Designing a minibinder against a DUF1330 domain-containing protein

The target is a DUF1330 domain-containing protein from Actinomycetes. Its binding site spans a helix, the following loop and a neighbouring strand surface.

Target sequence: MPKAYVVFTEAINDPDGMAEYSKLAMASFAGHTARPLAVGPATEVLEGEWHGNQTVILEFDSVEEAKAWYTSEAYAKAIPLRQAAADCNAAIITGF

Starting minibinder, 63 residues: SQKEDIKELYEGFKAFIERVIKNEDHKKMLLDLLDEAKKKAKTLREFYEAHLPILKLVVKYMQ

A model of the two together, with the target as the first chain:
């Protein structure tokens, strides 16, 4: 099955709130196939506008695994904290 | 409390390292780094910031 990638772009306006979110987000990976591939700002914007001051790329074994994590009870508790601390975009991208 | 908040993130990250790092020498090194970061941090934000460079190493060694 192809891998899947959840990409977050986060315009963080409350760094303390992001730290609070991180407690729940890290705990939410238990029992899921999440592999963080990148966390940080765009090293260099090559063209266009890049949203946010932090980009996160998470790899999962499949789209179904990515959806299972995102909709899990554990991660659902984290979402309001993330959204309160940052203006976010999030999408699932299917890999090859 | 800050101490309890730090413990919460620490336990989650420790469990993650144990799950994704297969090489025992790399695992020990990463957990030692995490333990040192926990000892030095006085606030959750300090620990959150300190854990990010460790996460970068975790990603390097999980592949």

The binder's first and third helices face the site. The target's helix offers charged side chains such as Glu20 and Lys23 alongside nonpolar Ala19 and Met26, while its strand offers Arg35 and a hydrophobic stretch from Pro36 to Val39. All structures and changes in binding here are computed, not measured. Each step makes one substitution in the working design, the best binder so far.

1. The binder's Val59, in the third helix, rests against target Pro36 and Leu37. What is your verdict on V59F: a help, a hindrance, or neither? Prediction: a major hindrance. The variant cannot be placed reliably on the target, so there are no new contacts to read. A phenyl ring may be too bulky for the space that valine occupies beside the strand. Val59 stays.

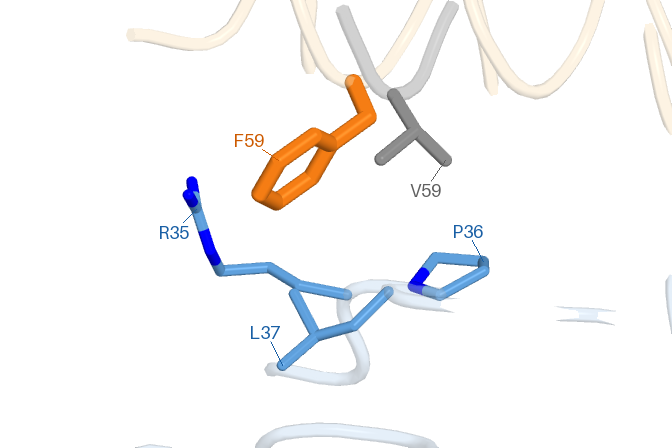
V59F is shown with the old side chain in gray, the new one in orange, and target Arg35, Pro36 and Leu37 in blue. Dashes in these pictures mark polar contacts in a single prediction; the text goes by what most predictions agree on, which may be fewer bonds.

2. In the binder's first helix, Leu9 meets target Ser22, Lys23 and Met26. Suppose L9Q were present: would this become a poorer binder? Prediction: yes, a much poorer one. No dependable bound arrangement emerges. Glutamine's amide probably pays a price for leaving water to lie against methionine and the hydrocarbon part of lysine. The substitution is dropped.

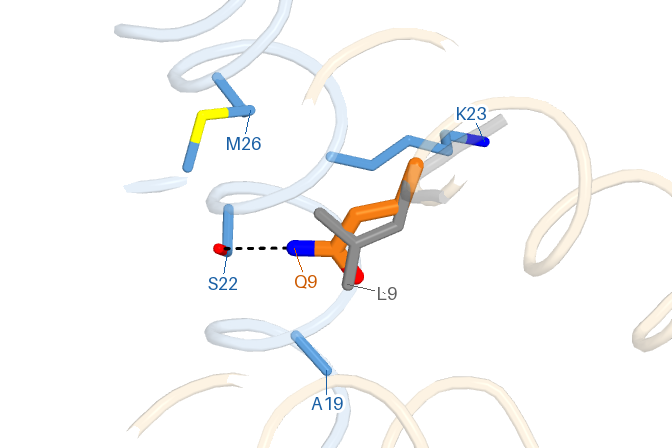
L9Q is shown beside target Ala19, Ser22, Lys23 and Met26.

3. L9F replaces the same leucine, next to target Ser22, Lys23 and Met26, with an aromatic residue. Does this variant represent an improvement in binding? Prediction: yes, a large improvement. Phe9 keeps the same partners, and its broad nonpolar ring plausibly covers them more fully. Elsewhere, binder Leu52 reaches target Val39, although some contacts go, including the salt bridge from binder Arg45 to target Asp16. L9F enters the working design.

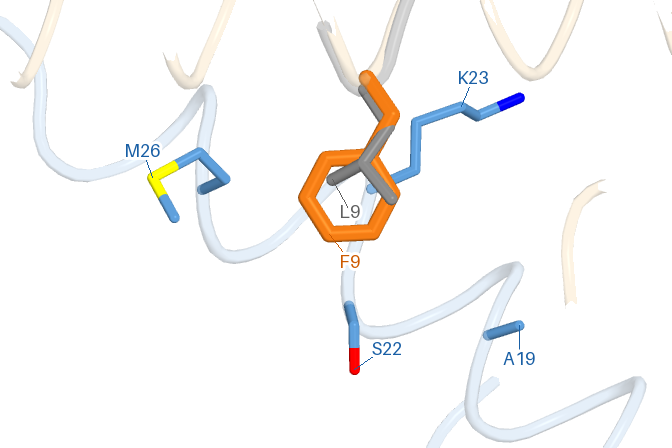
L9F is shown beside target Ala19, Ser22, Lys23 and Met26.

4. Leu44, in the binder's third helix, lies against target Ala19 and Glu20. What is the expected affinity change for L44F? Prediction: a large decrease. The ring retains Ala19 but trades Glu20 for Lys23, and binder Phe16 loses touch with target Met26 and Phe29. Extra bulk here may shift the binder enough to loosen distant packing. Leu44 is kept.

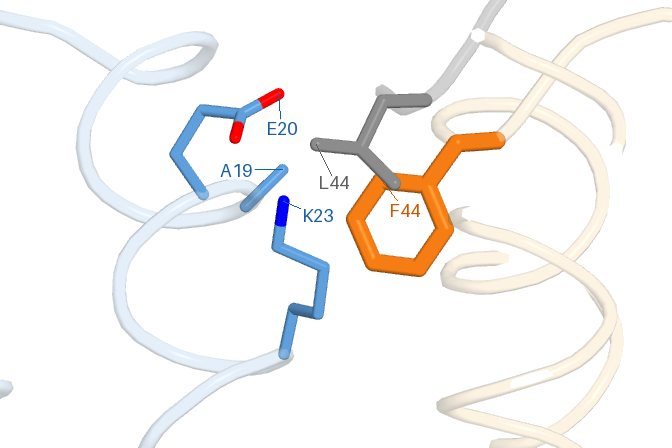
L44F appears with target Ala19, Glu20 and Lys23.

5. Phe16, in the binder's first helix, spans target Met26, Phe29 and Pro36. Does the F16I variant bind less or more avidly than the working design? Prediction: about equally avidly. Isoleucine reaches only Phe29. New interactions may compensate, including a hydrogen bond from binder Arg19 to the backbone of target Ala34 and the restored salt bridge to target Asp16. The working design retains Phe16.

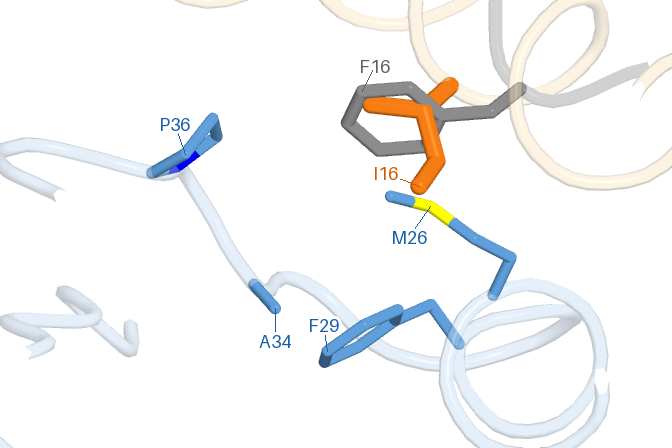
F16I appears with target Met26, Phe29, Ala34 and Pro36.

6. The binder's Phe9 sits against target Ser22, Lys23 and Met26. Would you call F9K a help, a hindrance, or neither? Prediction: a severe hindrance. The modelled complex is too uncertain to interpret. A likely explanation is that lysine gives up the ring's packing while bringing a positive charge close to target Lys23. Phe9 stays.

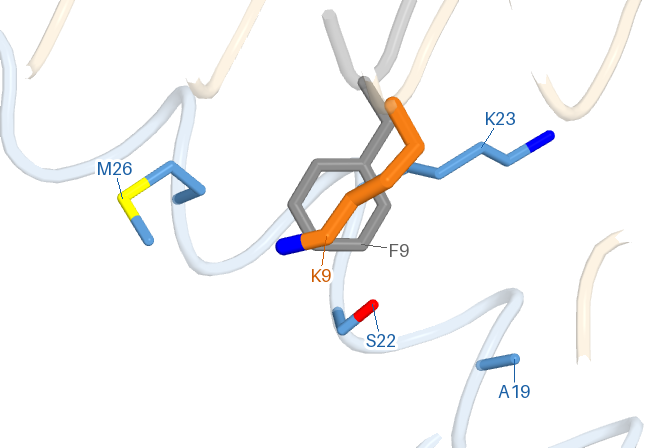
F9K is drawn among target Ala19, Ser22, Lys23 and Met26.

7. L44N puts a small polar side chain where the binder's leucine touches target Ala19 and Glu20. Would it make a poorer binder? Prediction: yes, a far poorer one. Asn44 forms hydrogen bonds to Glu20 and to the backbone of Ala19. Such bonds largely replace ones already made with water, so they may not repay the loss of leucine's nonpolar surface. Leu44 remains.

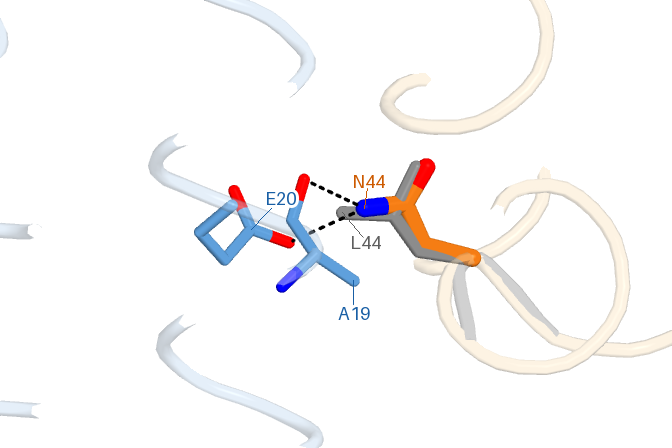
L44N is shown next to target Ala19 and Glu20.

8. F9W enlarges the binder's ring at target Ser22, Lys23 and Met26. Is this variant an improvement in binding? Prediction: no, a large regression. Tryptophan touches the same residues, but along the binder's first helix Glu8, Phe16 and Arg19 lose packing against target Lys23, Phe29 and Ala30, respectively. The larger ring seems to prop that helix away from the surface. Phe9 is retained.

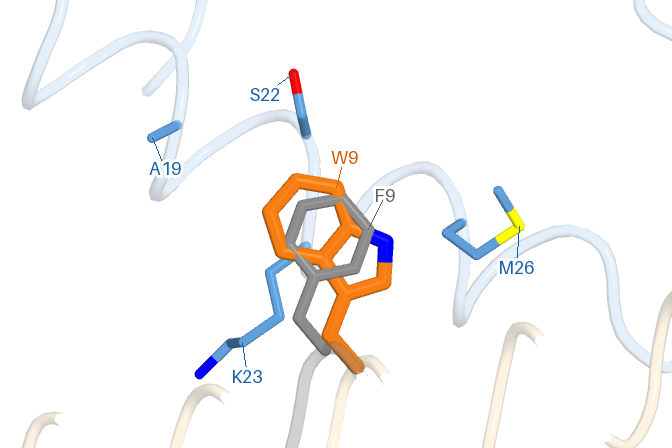
F9W is drawn among target Ala19, Ser22, Lys23 and Met26.

9. Arg19, in the binder's first helix, leans on target Ala30 near the loop. What affinity change would you expect for R19Y? Prediction: a decrease. Tyrosine touches target Gly31 instead. Arginine's flexibility and its ability to donate hydrogen bonds to backbone carbonyls may suit this region better, though the contacts do not settle the cause. Arg19 stays.

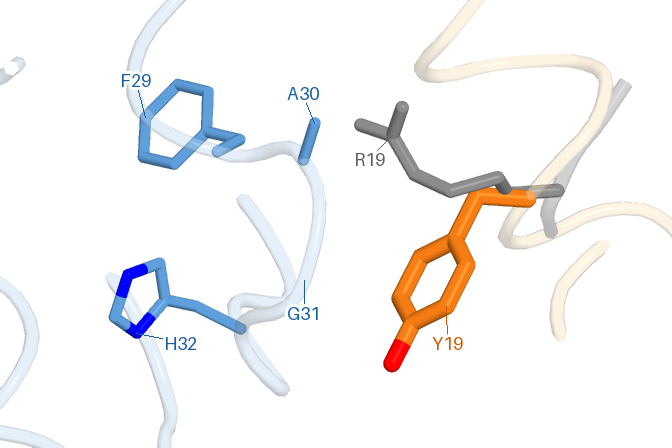
R19Y appears with target Phe29, Ala30, Gly31 and His32.

10. In the working design, Val59 only grazes target Pro36. Does the V59L variant bind less or more avidly? Prediction: much less avidly. Leucine makes fuller contact with target Pro36 and Leu37, yet binder Phe16 and Arg19 part from target Phe29 and Ala30. The longer side chain may gain local contact at the expense of the overall fit. V59L is set aside.

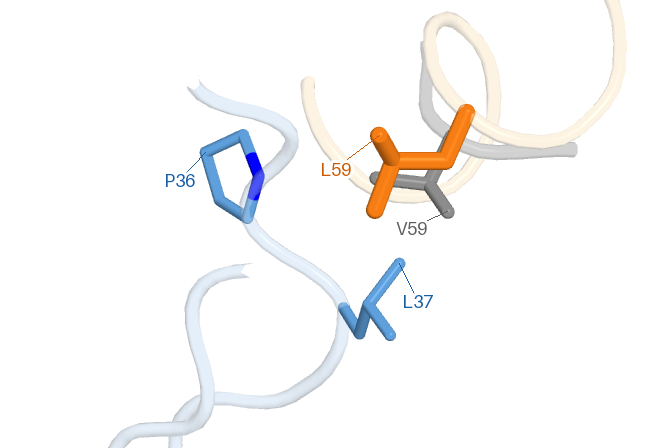
V59L is shown next to target Pro36 and Leu37.

11. F9D puts an acidic residue where the binder's ring meets target Ser22, Lys23 and Met26. Is that a help, a hindrance, or neither? Prediction: a serious hindrance. No trustworthy placement on the target results. Aspartate could in principle pair with Lys23, but stripping water from a short, charged side chain beside Met26 probably costs too much. Phe9 remains.

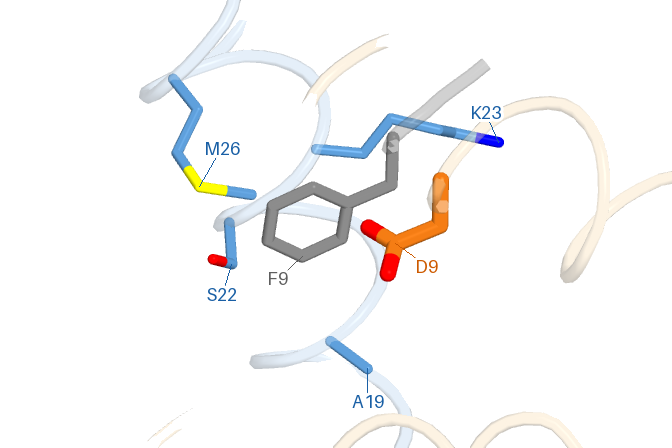
F9D is drawn among target Ala19, Ser22, Lys23 and Met26.

12. Leu55, in the binder's third helix, contacts target Pro36. Suppose L55R were present: would binding be poorer? Prediction: yes, much poorer. Arginine lies against target Val39 instead, and binder Arg19 gains hydrogen bonds to the target's loop backbone. These apparently cannot offset placing a charge on the hydrophobic part of the strand. Leu55 is kept.

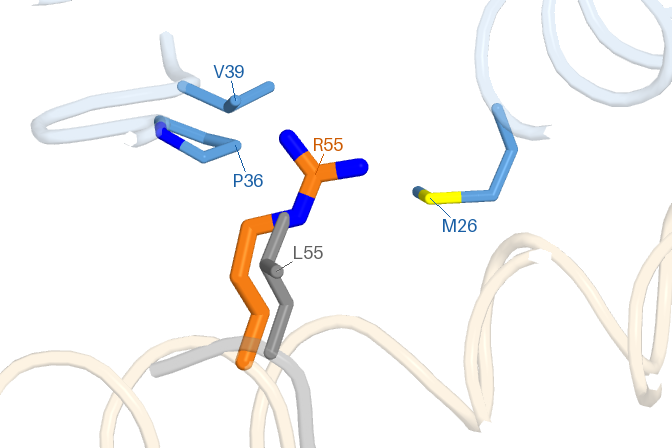
L55R appears with target Met26, Pro36 and Val39.

13. F9V offers target Ser22, Lys23 and Met26 a small nonpolar side chain in place of the binder's ring. Does it improve binding? Prediction: no, it is a steep regression. How this variant would sit on the target is unresolved. Valine is probably too short to cover the patch, and its branching near the backbone is less favorable in a helix. Phe9 stays.

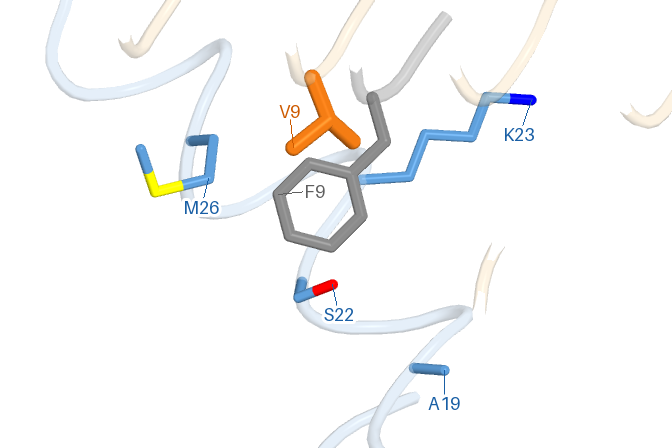
F9V is drawn among target Ala19, Ser22, Lys23 and Met26.

14. Met62, near the end of the binder's third helix, lies along target Arg35. What is the expected affinity change for M62S? Prediction: an increase. Serine merely brushes target Pro36, but binder Val20 now meets target Arg35, and binder Arg19 forms hydrogen bonds to the backbone of target His32 and Ala34. Losses include the hydrogen bond from binder Tyr48 to target Gln54. Removing methionine's bulk may let the first helix settle against the loop and strand. M62S joins L9F in the working design.

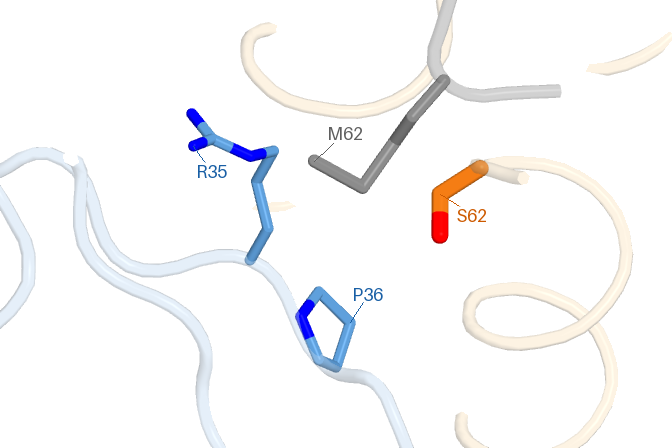
M62S is shown next to target Arg35 and Pro36.

15. Gly12, within the binder's first helix, has only glancing contact with target Met26 and Ala27. Does the G12P variant bind less or more avidly than the working design? Prediction: less avidly. Proline presses against both residues, but the contacts just gained by binder Arg19 and Val20 disappear. Proline lacks the backbone hydrogen needed for helical hydrogen bonding, so it may bend the helix. Gly12 remains.

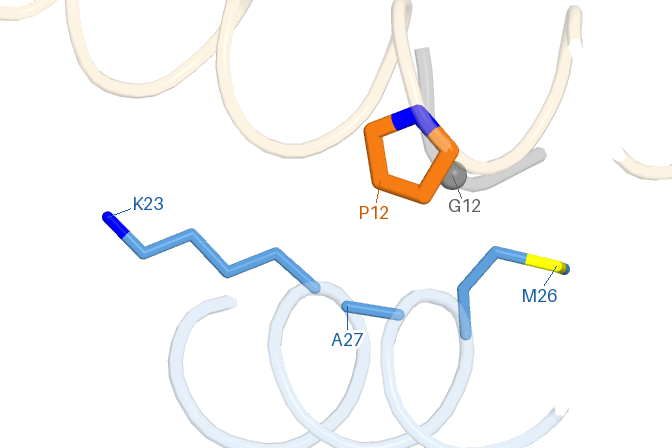
G12P appears with target Lys23, Met26 and Ala27.

16. The binder's Leu55 now rests on target Val39. What is your verdict on L55Y: a help, a hindrance, or neither? Prediction: neither, really. Tyrosine keeps Val39 and also reaches target Met26 and Pro36, while binder Val59 picks up target Ala38. There seems to be room for an uncharged ring, but the contacts do not explain why wider coverage brings no gain. Leu55 stays.

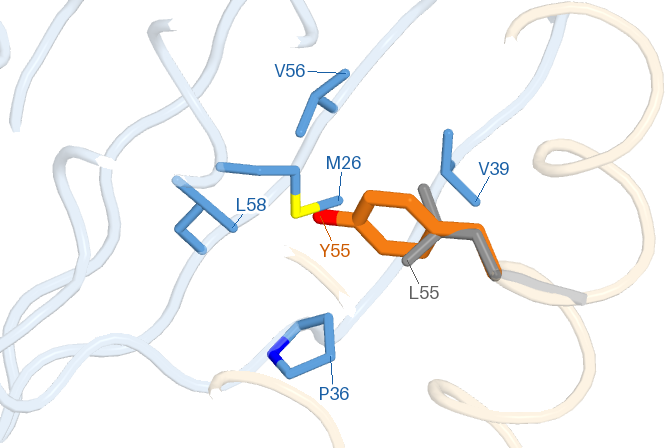
L55Y is shown with nearby target residues, including Met26, Pro36 and Val39.

17. With Ser62 in the binder, its Val59 sits against target Pro36 and Leu37. Suppose V59L were present in this setting: would the binder be poorer? Prediction: yes, far poorer. Leucine keeps both partners and new hydrogen bonds form elsewhere, but binder Val20 leaves target Arg35 and Pro36, and binder Tyr48 leaves target Met18. As before, a larger residue here appears to disturb the wider fit. Val59 is retained.

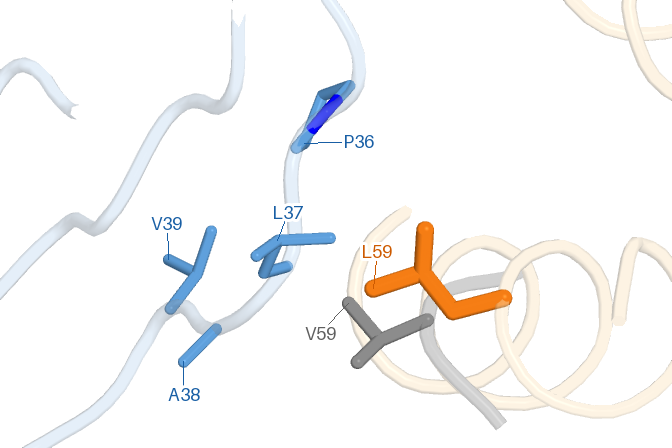
V59L appears with target Pro36, Leu37, Ala38 and Val39.

The best design overall is L9F/M62S. It is predicted to bind far better than the starting design, and its interface is modelled with confidence.

Final sequence: SQKEDIKEFYEGFKAFIERVIKNEDHKKMLLDLLDEAKKKAKTLREFYEAHLPILKLVVKYSQ

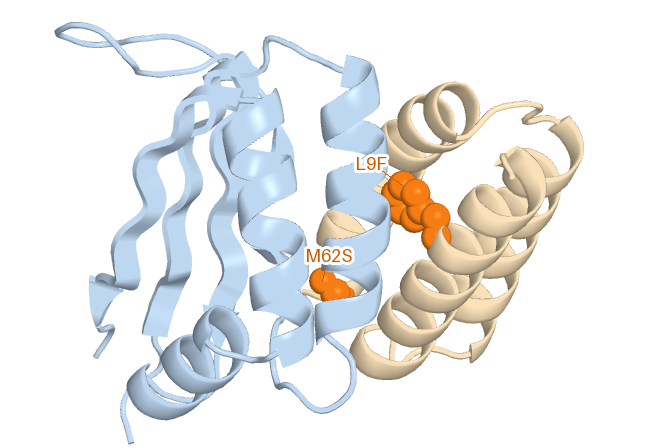
The whole final complex shows the target in pale blue and the binder in pale orange, with the L9F/M62S side chains as orange spheres.

What does this target want from a binder? Along its helix, the predictions favor closely fitted nonpolar side chains. The clearest preference is for phenylalanine at binder position 9, against target Ser22, Lys23 and Met26: smaller, larger, polar and charged alternatives all fare much worse. At binder position 44, leucine suits target Ala19 and Glu20 far better than phenylalanine or asparagine does. In the final model, binder Phe13 and Tyr48 add packing, binder Asp5 and Glu8 form salt bridges with target Lys23, and binder Arg45 pairs with target Asp16, although no step tests these residues directly.

At the target's strand and loop, the predictions favor a binder with compact valine at position 59, serine over methionine at 62, and arginine over tyrosine at 19. This combination lets binder Arg19 reach the loop backbone and binder Val20 meet the strand. There is some latitude at binder position 16, where isoleucine roughly matches phenylalanine, and at 55, where tyrosine roughly matches leucine. The predictions argue against charge at position 9, arginine at 55, extra bulk at 44 or 59, and proline at 12. They favor side chains that let both binder helices lie against the target together, even over alternatives that make more contact locally.